Client: Which surface of the target, a bacterial DUF3892 domain-containing protein, does this nanobody cover?

The target sequence is: MADVQVTCINKPHRDSKHESITHLGGTTWRWPRQDVVDSINAKTNTFYTLVDGKRANVGVVDGPNGQYLRTYADGVWNDNLLALPECSA

The starting nanobody is: EVQLVESGGGLVQPGGSLRLSCAASGFTISDAGMAWFRQAPGKEREGVSGIYTSVGLAYYADSVKGRFTISSDNAKNTVYLQMNSLRPEDTAVYYCARAAEGQSYPSFKITFDYWGKGTLVTVSS

Backbone model:
Amino acid sequence: MADVQVTCINKPHRDSKHESITHLGGTTWRWPRQDVVDSINAKTNTFYTLVDGKRANVGVVDGPNGQYLRTYADGVWNDNLLALPECSA
Amino acid sequence: EVQLVESGGGLVQPGGSLRLSCAASGFTISDAGMAWFRQAPGKEREGVSGIYTSVGLAYYADSVKGRFTISSDNAKNTVYLQMNSLRPEDTAVYYCARAAEGQSYPSFKITFDYWGKGTLVTVSS
């Protein structure tokens, strides 16, 4: 099980919400959201963000339109995924 | 100049374990996606497990989840496959492969540009 830093996301529009994130990635990897959700649920890997030196864990949230991803730290949800840049290019 | 050399195959009883190694030369594995495939006689080659070695991010075929673990030792330029709870259905030649540059998905349908010669695993009572 790896603990992997997410450094980028993809979404359709810069104003898109968490539910609309399509991909999460890093320098050498870019995974569709569902594969990240499945990996967390299967306990194959864990994921985190590091914003301003502060770690937040990526968690799975059950929404009305299906599962999506959000970050939390110290029991509090935050928007660190939405703060990440778009995955290359 | 790129070479992938698999080892660690052998004969094992059902329920047993084996650890496969894939020694890479001619490139640095920490920059690459790496994967294990297998092919049983008369069957199509199928994906087993993959890893993005820079971060240790792993993925698995459903048939091996919970039984197999992929890992890498980047200092030794080597990828491993720990196979536990082996079944007769796991009998195959196991191949190591490198994902082509720019491949980033957790998929066995992406392009793999270099392949090893394989190591035979036989699971038989």

Consultant: Mainly the target's strand from Trp29 to Pro32, with nearby Val4, His23, Thr28, Asp35, Thr44, Asn45 and Phe47, reached chiefly by CDR2 and CDR3. Numbering is sequential along each chain, without an antibody scheme. All structures and outcomes here are computed, not measured. Each step edits the best design so far, called the reference.

Client: In the binder's CDR2, Ser54 hydrogen-bonds to target Thr28. What does Ser54Asp do?

Consultant: Predicted affinity rises sharply, making this the reference. Asp54 keeps the bond and packs against Thr28, as binder Tyr52 now does too. A carboxylate probably suits the threonine as a stronger hydrogen-bond acceptor.

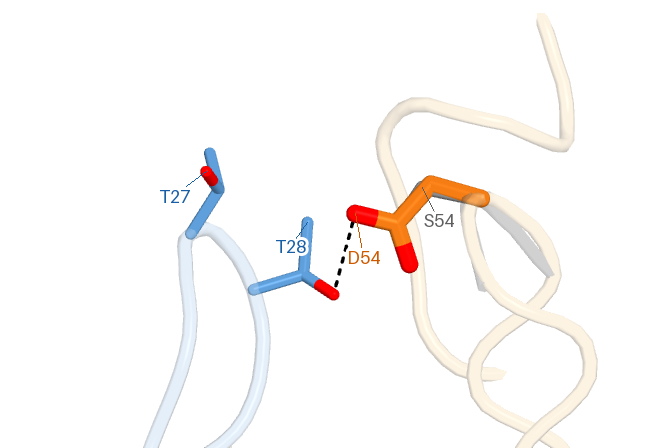
Ser54Asp beside target Thr27 and Thr28, with the old side chain gray, the new one orange and target residues blue. These views use one predicted model apiece and draw its polar contacts as dashes; the discussion ignores those that don't recur across predictions.

Client: Binder Ser104, in CDR3, rests against target Trp29 and Arg30, pairing backbones with Arg30. What about Ser104Phe?

Consultant: It is predicted to bind much more weakly. Phe104 keeps those contacts and reaches Thr28, but binder Tyr105 stops packing against Arg30. The ring may disturb its neighbor.

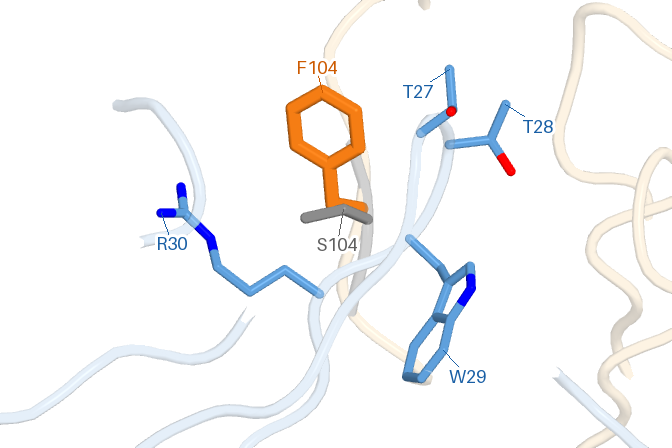
Ser104Phe near target Thr28, Trp29 and Arg30.

Client: And Ser104Lys with Lys109Arg, at a CDR3 position without steady target contact?

Consultant: The pair comes out far behind in the prediction. Lys104 adds a hydrogen bond to the target's Thr27 backbone and packs against Thr28, while Arg109 makes no lasting contact. Binder Tyr52 loses Thr28 and Tyr105 loses His23, which may outweigh the gains.

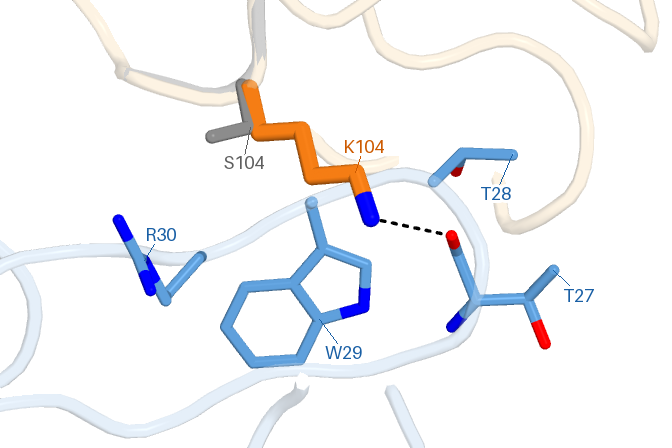
Ser104Lys near target Thr27, Thr28, Trp29 and Arg30.

Client: What if Ser104Lys alone replaces that serine beside Trp29 and Arg30?

Consultant: Predicted affinity falls steeply, so the loss does not require Arg109. Lys104 makes the same contacts and binder Pro106 gains target Pro32, but Tyr105 again lets go of His23, a possible cost.

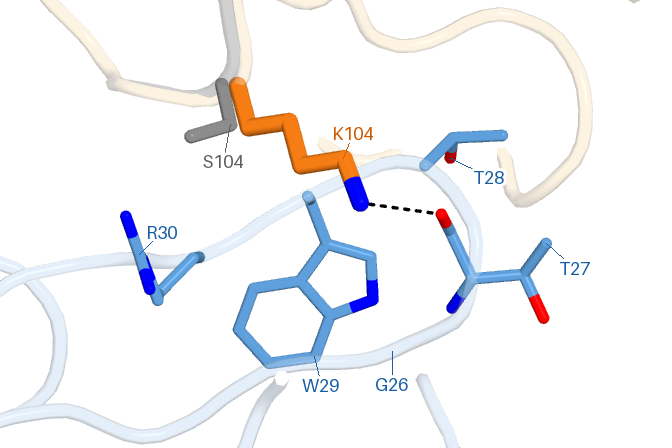
Ser104Lys alongside target Gly26 through Arg30.

Client: Binder Tyr105 hydrogen-bonds to target His23 and lies against His23, Arg30 and Pro32. How does Tyr105Asn fare?

Consultant: It lands far behind in the prediction. Asn105 only grazes Arg30, Trp31 and Pro32; a short polar amide seems a poor substitute for the ring here.

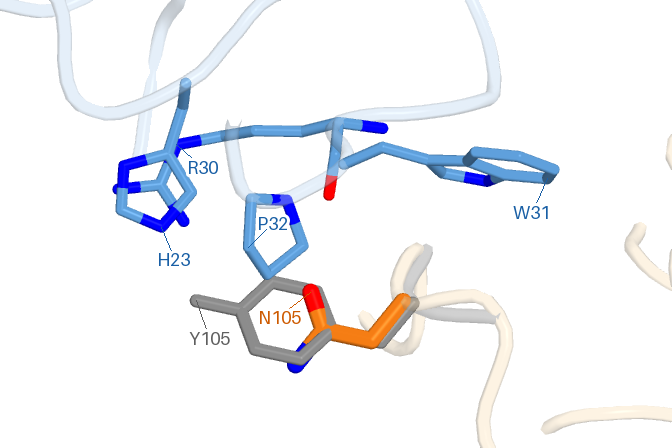
Tyr105Asn among target His23, Arg30, Trp31 and Pro32.

Client: In CDR2, Leu57 nestles among target Val4, Trp29, Trp31, Asn45 and Phe47, and Ala58's backbone bonds to Asn45. What about Leu57Phe with Ala58Gly?

Consultant: Much weaker binding is predicted, with no reliable placement of the binder. Phenylalanine might crowd this largely hydrophobic pocket, or glycine might loosen the backbone; their effects cannot be separated.

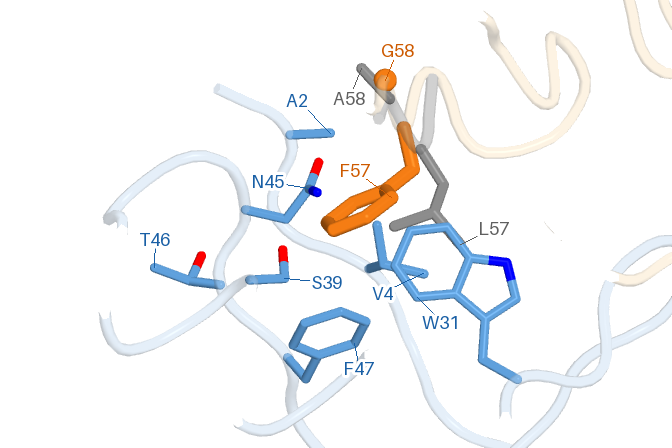
Leu57Phe and Ala58Gly laid onto the earlier pose, near target Val4, Trp31, Asn45 and Phe47.

Client: Suppose Asp54Asn and Ser104Pro alter the binder residues holding Thr28 and the Trp29–Arg30 stretch?

Consultant: Predicted affinity falls a long way, and the pose is uncertain. Proline lacks the amide hydrogen that backbone pairing can need, and asparagine removes a charge. Either could matter.

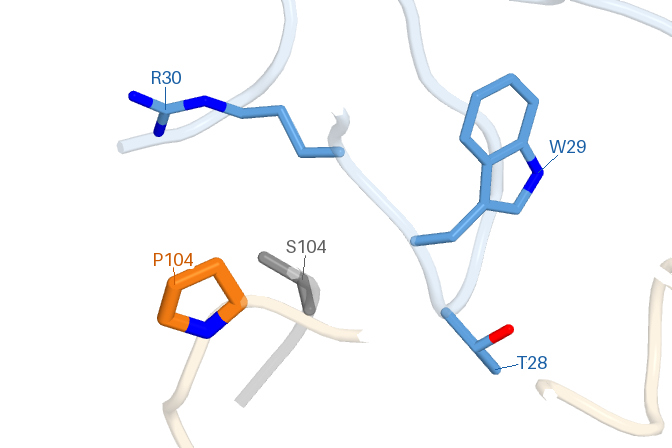
Ser104Pro laid onto the earlier pose, near target Thr28, Trp29 and Arg30.

Client: Binder Asp31, in CDR1, has no steady target contact. What happens with Asp31Gly?

Consultant: The design is predicted to bind far more weakly and has no dependable pose. Contacts do not explain this; glycine may make the loop too flexible.

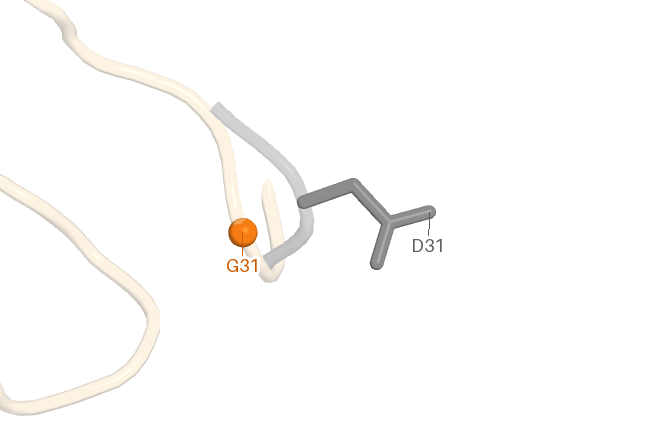
Asp31Gly, with no target residue close enough to draw.

Client: Binder Tyr52 lies against target Thr28, Trp29 and Trp31, and Leu57 fills the pocket by Val4. What of Tyr52Asn with Leu57Tyr?

Consultant: They come out far behind in the prediction, without a trustworthy pose. Losing the ring at 52 or crowding the pocket at 57 could each be responsible.

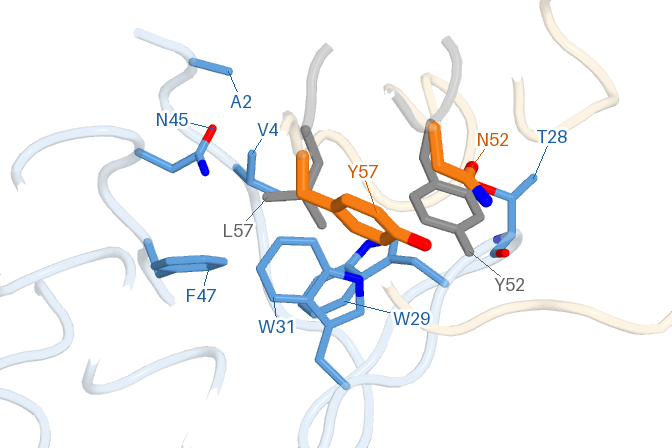
Tyr52Asn and Leu57Tyr laid onto the earlier pose, near target Val4, Trp29, Trp31 and Phe47.

Client: CDR1's Gly33 makes no steady target contact, while Ser104 lies along Trp29 and Arg30. How about Gly33Asn with Ser104Lys?

Consultant: This pair is predicted to bind more tightly and becomes the reference. Lys104 again reaches Thr28 and the Thr27 backbone, binder Tyr52 gains a hydrogen bond to Trp31, and Tyr105 stops packing against His23. Since Ser104Lys alone fared badly, Asn33 makes the difference in this pairing. Lacking steady target contact, it may act by shaping the loops, though it is untested alone.

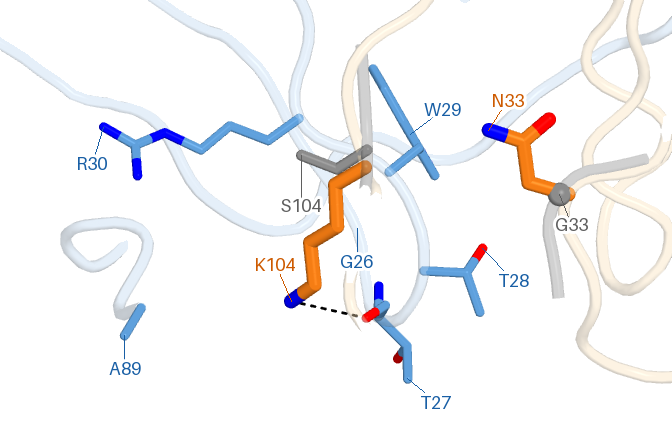
Gly33Asn and Ser104Lys, with target Gly26 through Arg30 and Ala89.

Client: Binder Tyr52 now bonds to Trp31 as well as packing against it, Thr28 and Trp29. What does Tyr52Phe do?

Consultant: It comes out ahead in the prediction and is carried forward. Phe52 keeps the packing without the bond, and binder Tyr105 gains a hydrogen bond to Arg30. The ring appears to be what the tryptophans favor; the hydroxyl may not repay the cost of shedding water.

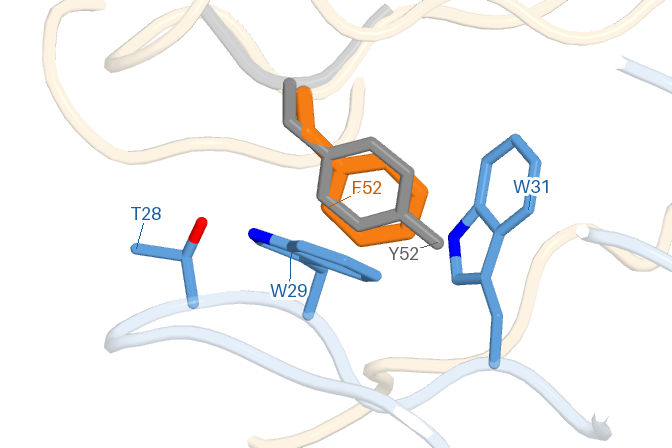
Tyr52Phe against target Thr28, Trp29 and Trp31.

Client: CDR3's Pro106 sits against target Trp31 and Asp35. What follows from Pro106Arg?

Consultant: A large fall in predicted affinity. Arg106 touches both without forming a salt bridge, and binder Tyr105 regains His23. Proline's rigidity may be what is missed.

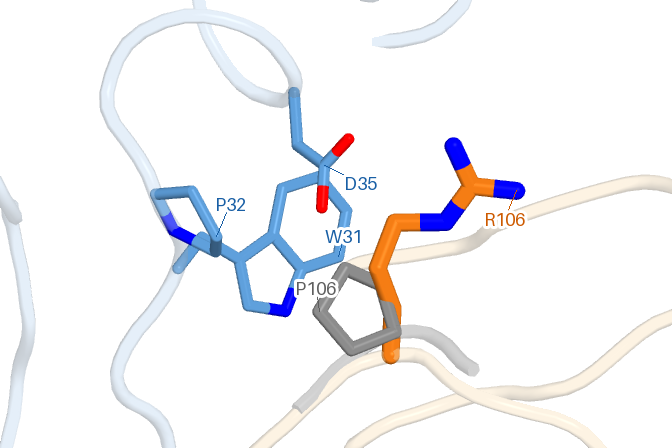
Pro106Arg near target Trp31, Pro32 and Asp35.

Client: Take Lys104Arg with Pro106Lys, where the lysine contacts Thr27 through Arg30 and the proline meets Trp31 and Asp35.

Consultant: That design is predicted to bind more weakly. Arg104 trades the Thr27 bond for bonds to the target's Gly26 and Ser88 backbones, and Lys106 forms a salt bridge with Asp35. These apparently fail to offset what is lost, perhaps the proline's stiffness.

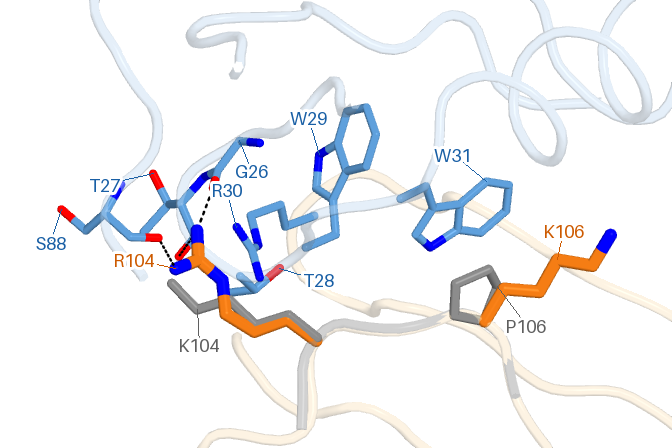
Lys104Arg and Pro106Lys, with target Gly26 through Trp31 and Ser88.

Client: Binder Asp31 just brushes target Thr28 in this reference. What about Asp31Leu?

Consultant: Predicted affinity is about unchanged, and the reference stays. Leu31 packs against Thr28, but this peripheral contact seems to add little, and the aspartate's charge looks dispensable.

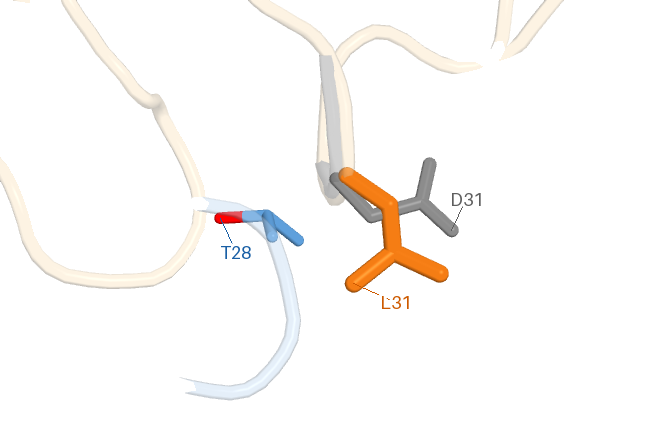
Asp31Leu beside target Thr28.

Client: Binder Tyr105 now bonds to Arg30 and rests on it and Pro32. And Tyr105Pro?

Consultant: It draws roughly level in the prediction and is not kept. Pro105 only skims Arg30 and Trp31, and Lys104 loses its Thr27 bond, so contacts do not explain the tie. Proline may compensate by stiffening the loop as asparagine could not, though the references differ.

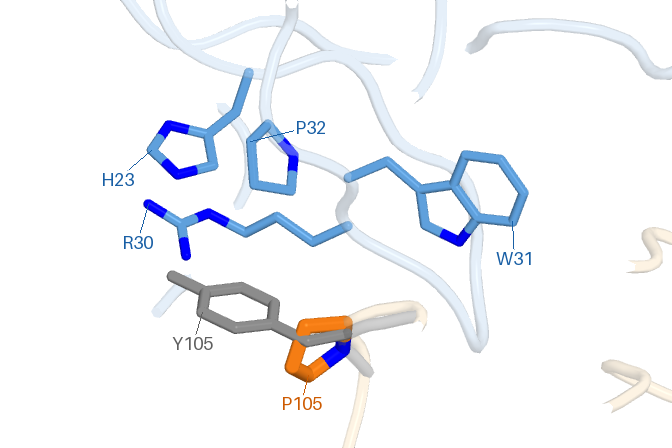
Tyr105Pro among target His23, Arg30, Trp31 and Pro32.

Client: What does Pro106Glu do to the binder's contact with Trp31 and Asp35?

Consultant: Predicted affinity falls heavily. Glu106 still touches both but puts negative charge beside Asp35, probably adding repulsion to the loss of rigidity.

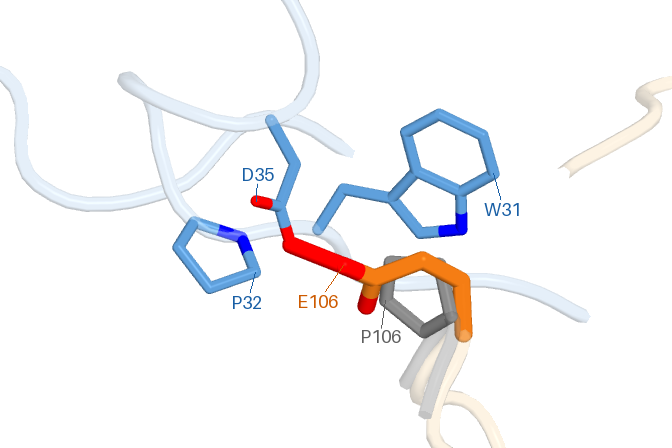
Pro106Glu near target Trp31, Pro32 and Asp35.

Client: And Pro106Lys alone, at that same site on Trp31 and Asp35?

Consultant: It comes out behind in the prediction, though by less than arginine or glutamate. Lys106 keeps the packing and forms a salt bridge with Asp35, while binder Tyr105 loses its Arg30 bond. The bridge likely repays only part of the cost of removing proline.

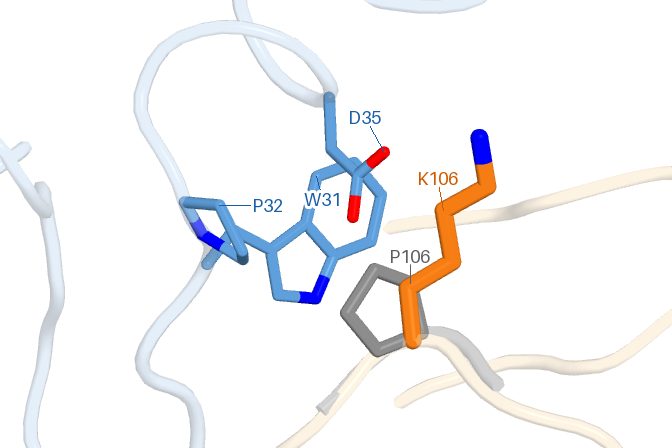
Pro106Lys near target Trp31, Pro32 and Asp35.

Client: Which design is best overall?

Consultant: The one carrying Gly33Asn, Tyr52Phe, Ser54Asp and Ser104Lys. It is predicted to bind much more tightly than the start, with a confidently modelled interface.

Its sequence is: EVQLVESGGGLVQPGGSLRLSCAASGFTISDANMAWFRQAPGKEREGVSGIFTDVGLAYYADSVKGRFTISSDNAKNTVYLQMNSLRPEDTAVYYCARAAEGQKYPSFKITFDYWGKGTLVTVSS

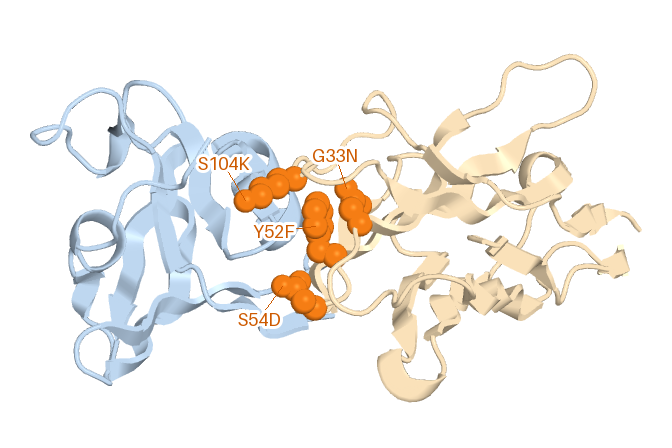
The final complex, target pale blue and binder pale orange, with side chains that differ from the start as orange spheres.

Client: So what does this target want from a binder?

Consultant: In CDR2, the predictions favor phenylalanine at 52 against the target's tryptophans, aspartate at 54 bonding to Thr28, and leucine at 57 in the hydrophobic pocket. Binder Val55, Ala58, Tyr59 and Tyr60 complete that side, meeting Val4, Asn45, Trp31 and Thr44 respectively.

In CDR3, they favor backbone pairing between position 104 and target Arg30, with lysine there only alongside binder Asn33. Position 105 accepts tyrosine or proline, and 106 prefers proline against Trp31 and Asp35.

They disfavor glycine at 31, phenylalanine at 104, asparagine at 105 and charged residues at 106, even one that forms a salt bridge. Aromatic rings at 57 and proline at 104 are also suspect, though each appears only alongside another edit.